Side-chain choices for a minibinder against a dioxygenase beta subunit

This site on the aromatic-ring-hydroxylating dioxygenase beta subunit posed a mixed chemical problem. Charged side chains, hydrophobic groups and loop backbone lay close together, so a binder had to cover nonpolar surface without leaving polar groups unpartnered.

Target sequence: MSNDTLNGFSGPLVQAIEFIWREAELLDRKDYAQWSDLWSEEGIYVVPIAEGDDFEANLNYAFDDARMRALRIERLSAGFSPSAVDAAKTVRSVSRFRLVEAAGDLVEVHSAQILYAYKRGVHTPFVADLEHRIRFTAEGPRLVRKVVRLINAQDALGAIGFLL

Starting 78-residue minibinder: SRRKLMRDVDHLHSIFLLFTRDSMDKMKAAKKYMFKVISDVKAGKDVSIEDAFNEFSDEYLNKKQYEGAKAFYDKILG

Computed backbone of the complex, before any changes:
Amino acid sequence: MSNDTLNGFSGPLVQAIEFIWREAELLDRKDYAQWSDLWSEEGIYVVPIAEGDDFEANLNYAFDDARMRALRIERLSAGFSPSAVDAAKTVRSVSRFRLVEAAGDLVEVHSAQILYAYKRGVHTPFVADLEHRIRFTAEGPRLVRKVVRLINAQDALGAIGFLL
Amino acid sequence: SRRKLMRDVDHLHSIFLLFTRDSMDKMKAAKKYMFKVISDVKAGKDVSIEDAFNEFSDEYLNKKQYEGAKAFYDKILG
């Protein structure tokens, strides 16, 4: 095996992959406190409807800064909510990682997510392309942006009872 | 500002999706209504988030759904 192949699995890409897999596990465990700790203060969680990056000019299923991420978590954890009462069990697989950009302490990684939610005897898939922008800090990696591009974003989707 | 207005539109959309999830017709109506709201904002029209909430709620939400939606509206947007 050449050194070039081994170098493809070292440095910022490997660190980003481990970080993204940890995020996926936290979300499936509904450990929202530790999930919140992954974020930088300026971090933005986006589930867009439209293609492209013009999130502020378009309708989104989510477009959350730190305050709105906290409110979303509170809503998902609340005793009364159609989603929270029948919270789905989830398992997600994140794969097909591509280091798209690395500049200074920032990396951009694209990947694919296959997520199954199980609720009341029904498995429902949520399939997306993911984009993670990660800042490597002295305290470890932090999310600056996560974009979840659902392949069925154009459908009439209801409230989703878990984080993507 | 326009930036704040667009974020309020996303939040309003989230509230409607939460309280219409029991009916595919209501979910489709919510999406259609919110695209109209965004179109109005992009056209430079004077959009009131409160009026948009009241208009959609009056037409599509039953009493129980409205009470829940109003509570979330007041917390997030009020």

All structures and binding changes were computed rather than measured, and reflect how a structure prediction model rated each variant's interface. Each round was compared with the parent sequence, meaning the best design up to that point.

Round 1 put glutamine in place of Arg21, in the loop after binder helix 1, and was predicted to improve binding greatly. Arginine had rested against target Pro82, whereas glutamine only grazed target Arg75, Leu76 and Ala159 to Gly161. Binder Lys31 gained contact with target Ile49, but the contacts did not clearly explain so large a gain. Gln21 was carried forward.

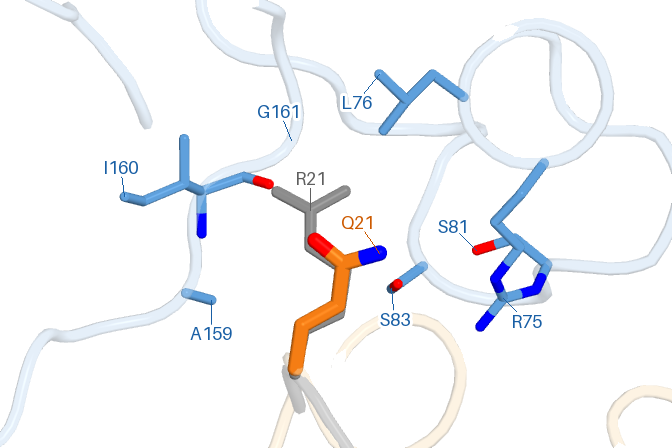
Glutamine (orange) in place of Arg21 (gray, overlaid on the new pose), with target residues including Arg75, Ala159 and Ile160 in blue. The close-ups each come from a single predicted structure, whose polar contacts are dashed; the discussion ignores those that don't recur across predictions.

Round 2 combined methionine in place of Phe19 with histidine in place of Lys31, and ranked far lower. Phe19, on helix 1, had touched target Arg75, while Lys31, on helix 2, had met target Ile49 and hydrogen-bonded to Tyr61. The variant could not be placed reliably, and neither replacement could be blamed alone.

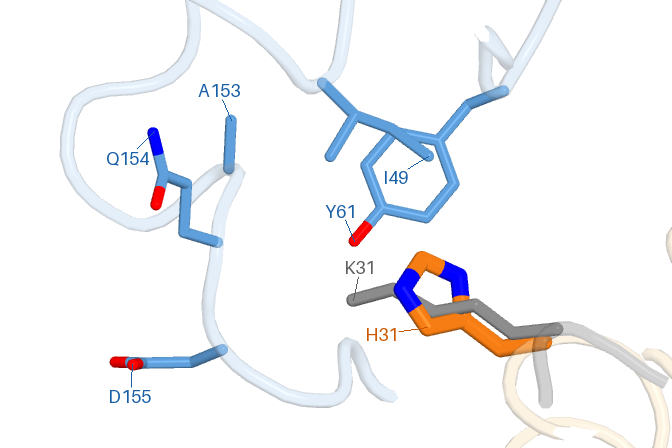
Histidine in place of Lys31, with target Ile49, Tyr61 and Ala153 to Asp155.

In round 3, tyrosine in place of Phe72, on helix 4, was predicted to be very damaging. Phenylalanine had lain across target Leu71, Glu74 and Arg75. Tyrosine kept only Arg75, adding a hydrogen bond that apparently could not repay the lost packing.

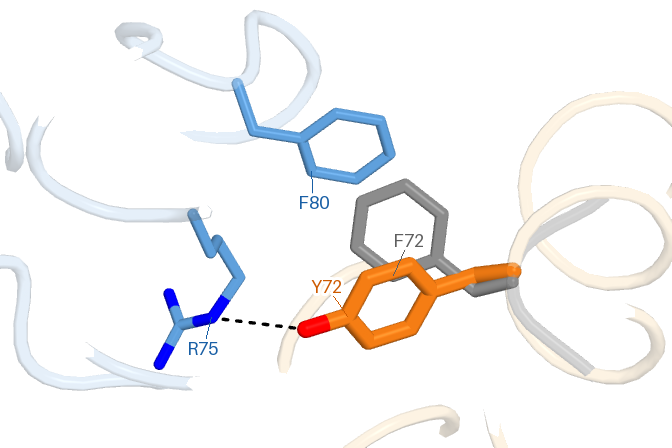
Tyrosine in place of Phe72, with target Arg75 and Phe80.

Round 4, with tryptophan in place of Phe19 and glutamine in place of Ile76, was predicted to impair binding severely. Ile76, on helix 4, had contacted target Arg67 and Leu71. Extra bulk beside target Arg75 or the loss of hydrophobic isoleucine might have been responsible, but no trustworthy pose emerged.

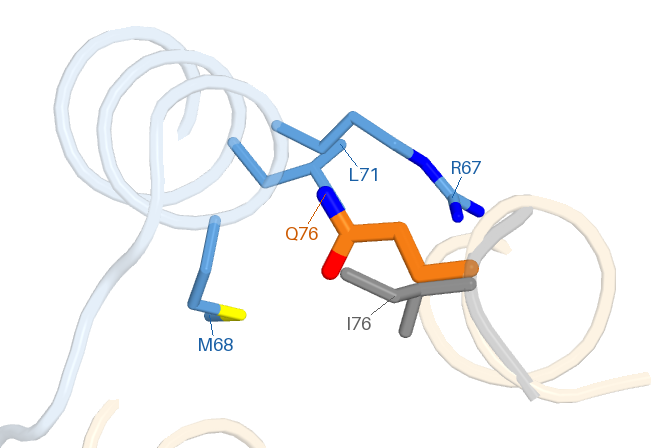
Glutamine in place of Ile76, overlaid on the parent's pose, with target Arg67, Met68 and Leu71.

Asparagine in place of Phe19 was predicted to be tolerated in round 5. A hydrogen bond to target Arg75 replaced the ring's packing against that residue, suggesting a roughly even trade. The parent sequence kept phenylalanine.

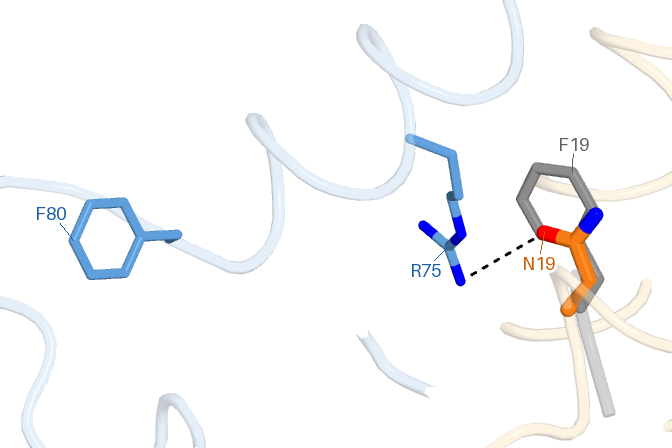
Asparagine in place of Phe19, with target Arg75 and Phe80.

Round 6 tried lysine in place of Arg7, on helix 1, and ranked about the same. Lysine lost contact with target Phe63 but preserved the salt bridge to Asp65, so either positive side chain seemed adequate. Arg7 stayed.

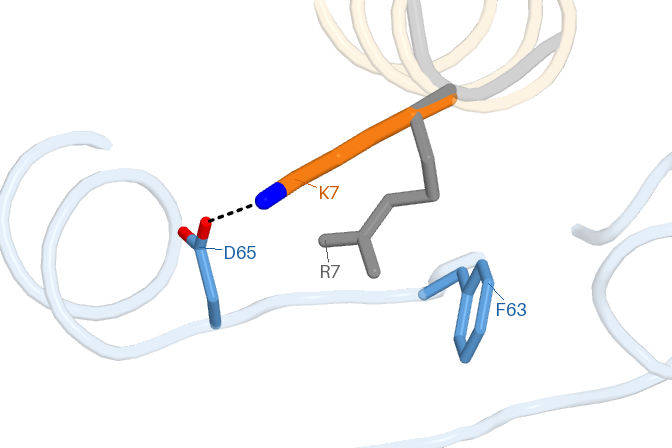
Lysine in place of Arg7, with target Phe63 and Asp65.

In round 7, methionine in place of Ile38, on helix 2, was predicted to be advantageous. Both side chains sat against target Asn58 and Leu59. Elsewhere, binder Arg7 gained a salt bridge to target Glu56, and binder Asp10 shifted its packing from target Phe63 to Leu59, though other helix 1 contacts were lost. Flexible, unbranched methionine may have let the binder settle differently against this loop. Met38 joined the parent sequence.

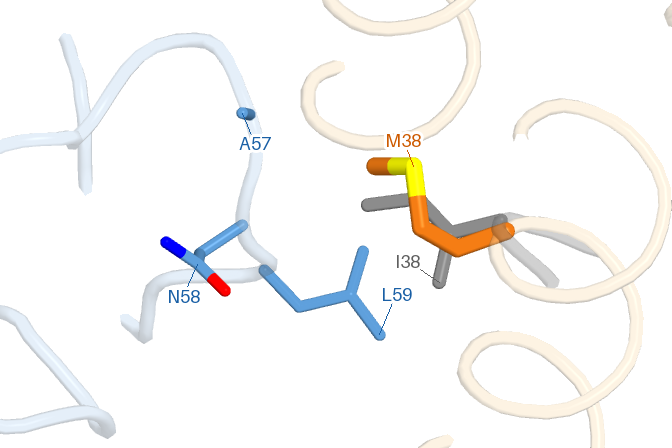
Methionine in place of Ile38, with target Ala57, Asn58 and Leu59.

Round 8 put aspartate in place of Phe72 and was predicted to diminish binding. Aspartate formed a salt bridge with target Arg75 but gave up the ring's packing against Leu71 and Arg75. Binder Leu18 and Phe19 also lost interactions with that arginine, so the charge pair probably cost more than it supplied.

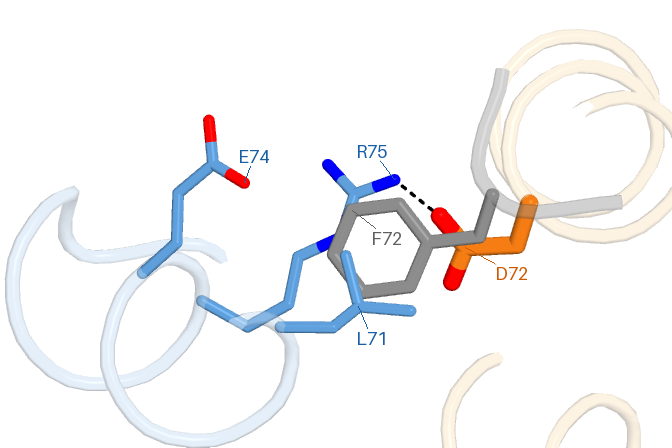
Aspartate in place of Phe72, with target Leu71, Glu74 and Arg75.

Isoleucine in place of Leu18, on helix 1, ranked lower in round 9. Leucine had nestled against target Arg72 and Arg75, with a backbone hydrogen bond to the latter. Isoleucine retained only the Arg75 packing. Since the two are isomers, shape was the likely difference.

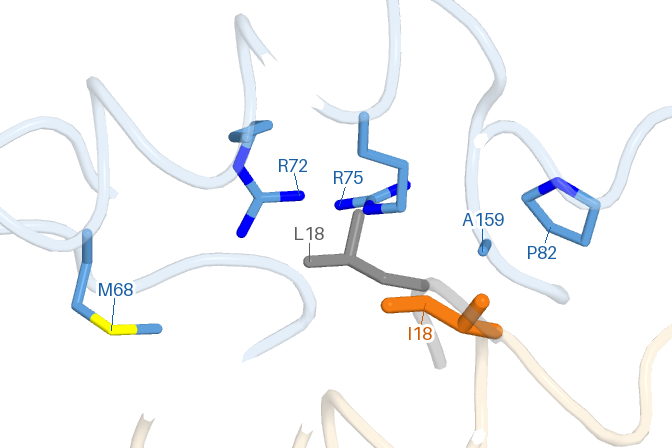
Isoleucine in place of Leu18, with target residues including Met68, Arg72 and Arg75.

Round 10 restored arginine in place of Gln21 and was predicted to be harmless. Arginine kept contact with target Ala159, lost the hydrogen bond glutamine now made to the Ile160 backbone, and brought its positive charge near target Arg75. Given round 1, this position's effect seemed to depend on context, for reasons the contacts left unclear. Gln21 remained.

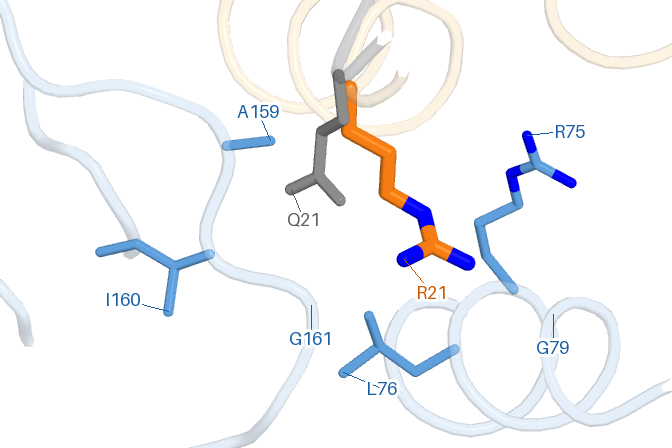
Arginine in place of Gln21, with target residues including Arg75, Ala159 and Ile160.

In round 11, tyrosine in place of Leu18 was predicted to be very harmful. Tyrosine touched target Arg75 and hydrogen-bonded to its backbone but, like isoleucine, lost Arg72. The bond from binder Gln21 to target Ile160 also disappeared. The larger ring probably fitted this space less well than leucine.

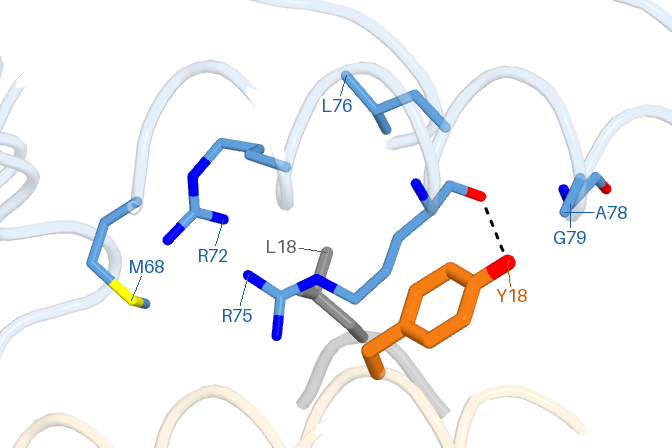
Tyrosine in place of Leu18, with target residues including Arg72, Arg75 and Leu76.

Round 12 paired glycine in place of Met6 with arginine in place of Lys75, and ranked far lower. On helix 1, glycine lost methionine's contact with target Ala57. On helix 4, arginine kept lysine's contact with target Leu71 and salt bridge to Glu74, and its backbone bonded to target Arg67. Lost packing and glycine's poor helix propensity were plausible causes, but neither replacement was tested alone.

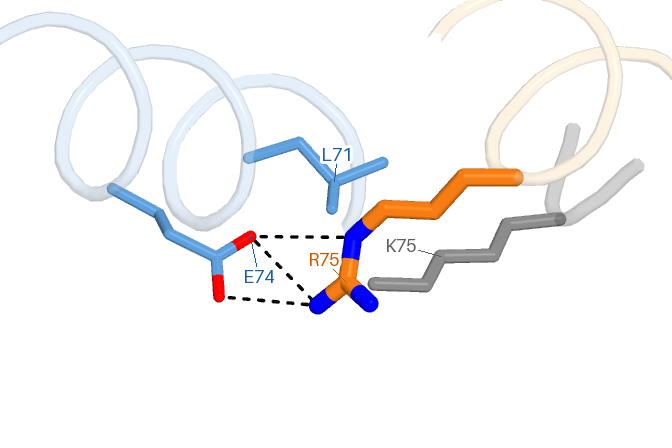
Arginine in place of binder Lys75, with target Leu71 and Glu74.

Round 13, with tryptophan in place of Val9 and arginine in place of Lys31, was predicted to diminish binding sharply. Position 9, on helix 1, only brushed target Leu59 either way. Arginine kept the bond to target Tyr61 and added others to the backbone of Ala153 to Asp155. However, binder His13 and Leu18 lost hydrogen bonds to target Asn60 and Arg75, respectively, suggesting that the pair unsettled helix 1.

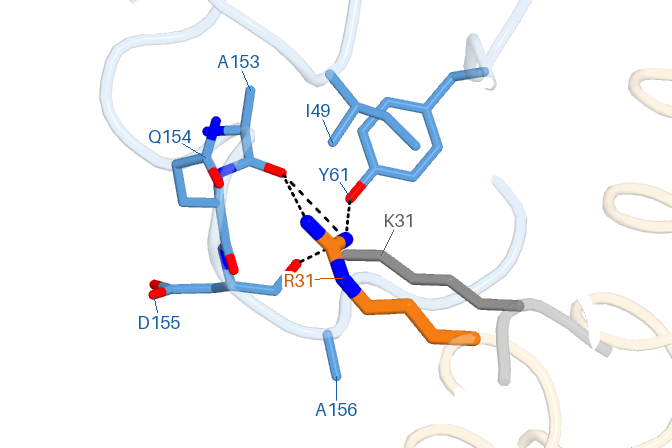
Arginine in place of Lys31, with target Ile49, Tyr61 and Ala153 to Ala156.

Lysine in place of Leu18, together with isoleucine in place of Lys28, ranked far lower in round 14. Lys28, on helix 2, had leaned on target Ala156. The new lysine at position 18 might have been repelled by target Arg72 and Arg75, but with two replacements and no reliable pose, that remained conjecture.

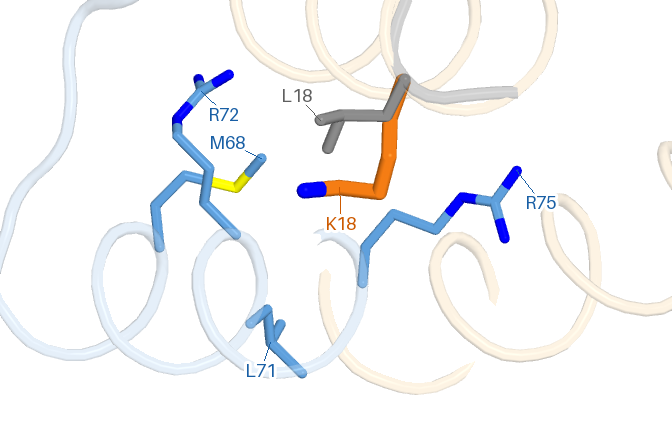
Lysine in place of Leu18, overlaid on the parent's pose, with target Met68, Leu71, Arg72 and Arg75.

Round 15 combined asparagine in place of Asp10 with alanine in place of Phe72, and was predicted to boost binding. On helix 1, aspartate had hydrogen-bonded to the side chain and backbone of target Asn60. Asparagine kept those bonds, added the backbones of target Glu56 and Asn58, and touched Phe63. Unlike a carboxylate, its amide can donate hydrogen bonds to backbone carbonyls, which may have suited this loop. Alanine kept contact with target Leu71, which tyrosine and aspartate had both lost, but left Arg75. Neither replacement could be credited alone, and both were carried forward.

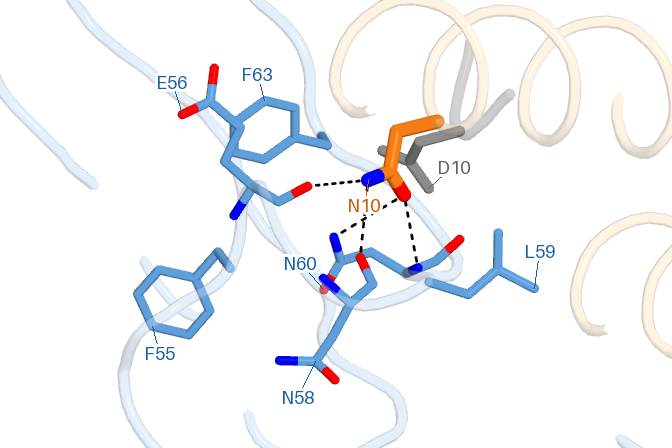
Asparagine in place of Asp10, with target residues including Glu56, Asn58, Asn60 and Phe63.

Round 16 put glutamine in place of Asn10 and glutamate in place of Lys31, and was predicted to impair binding. The longer amide still bonded to the target loop, trading the backbone of Asn60 for that of Phe55. Glutamate lost lysine's bond to target Tyr61 and scarcely reached Ile49, which binder Phe35 also stopped touching. The charge reversal, the shifted amide or both could have been responsible.

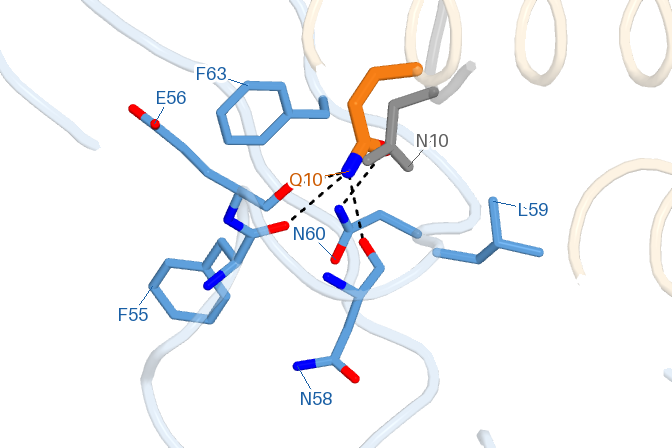
Glutamine in place of Asn10, with target residues including Phe55, Glu56, Asn58 and Asn60.

The best design overall came from round 15 and carried Asn10, Gln21, Met38 and Ala72. It ranked far higher than the start, and its interface was predicted with confidence.

Final sequence: SRRKLMRDVNHLHSIFLLFTQDSMDKMKAAKKYMFKVMSDVKAGKDVSIEDAFNEFSDEYLNKKQYEGAKAAYDKILG

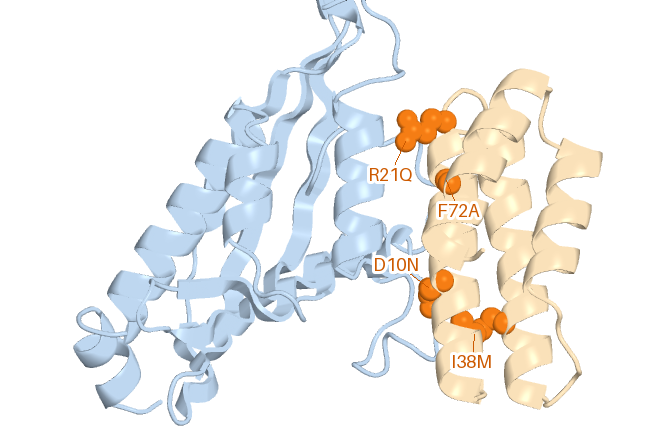
The final complex, with the target pale blue, the binder pale orange and side chains that differ from the start as orange spheres.

Taken together, the predictions favored a binder that held both the target's Asp54 to Asn60 loop and its Arg67 to Arg75 helix. At the loop, that meant positive side chains at binder positions 3 and 7, hydrophobic packing from Met6, Met34, Phe35 and Met38, and a short amide at position 10, although its benefit was seen only alongside Ala72. At the helix, they favored leucine at binder position 18 and a nonpolar residue at 72 that reached target Leu71, while position 19 accepted phenylalanine or asparagine. Glutamine at binder position 21 was strongly preferred to arginine in only one of two backgrounds.

The predictions argued against isoleucine or tyrosine at binder position 18, and against tyrosine or aspartate at 72. Keeping binder Lys31 beside target Tyr61 looked prudent, though every replacement there came with a second change. A new hydrogen bond or salt bridge to target Arg75 brought no predicted gain when it displaced existing packing.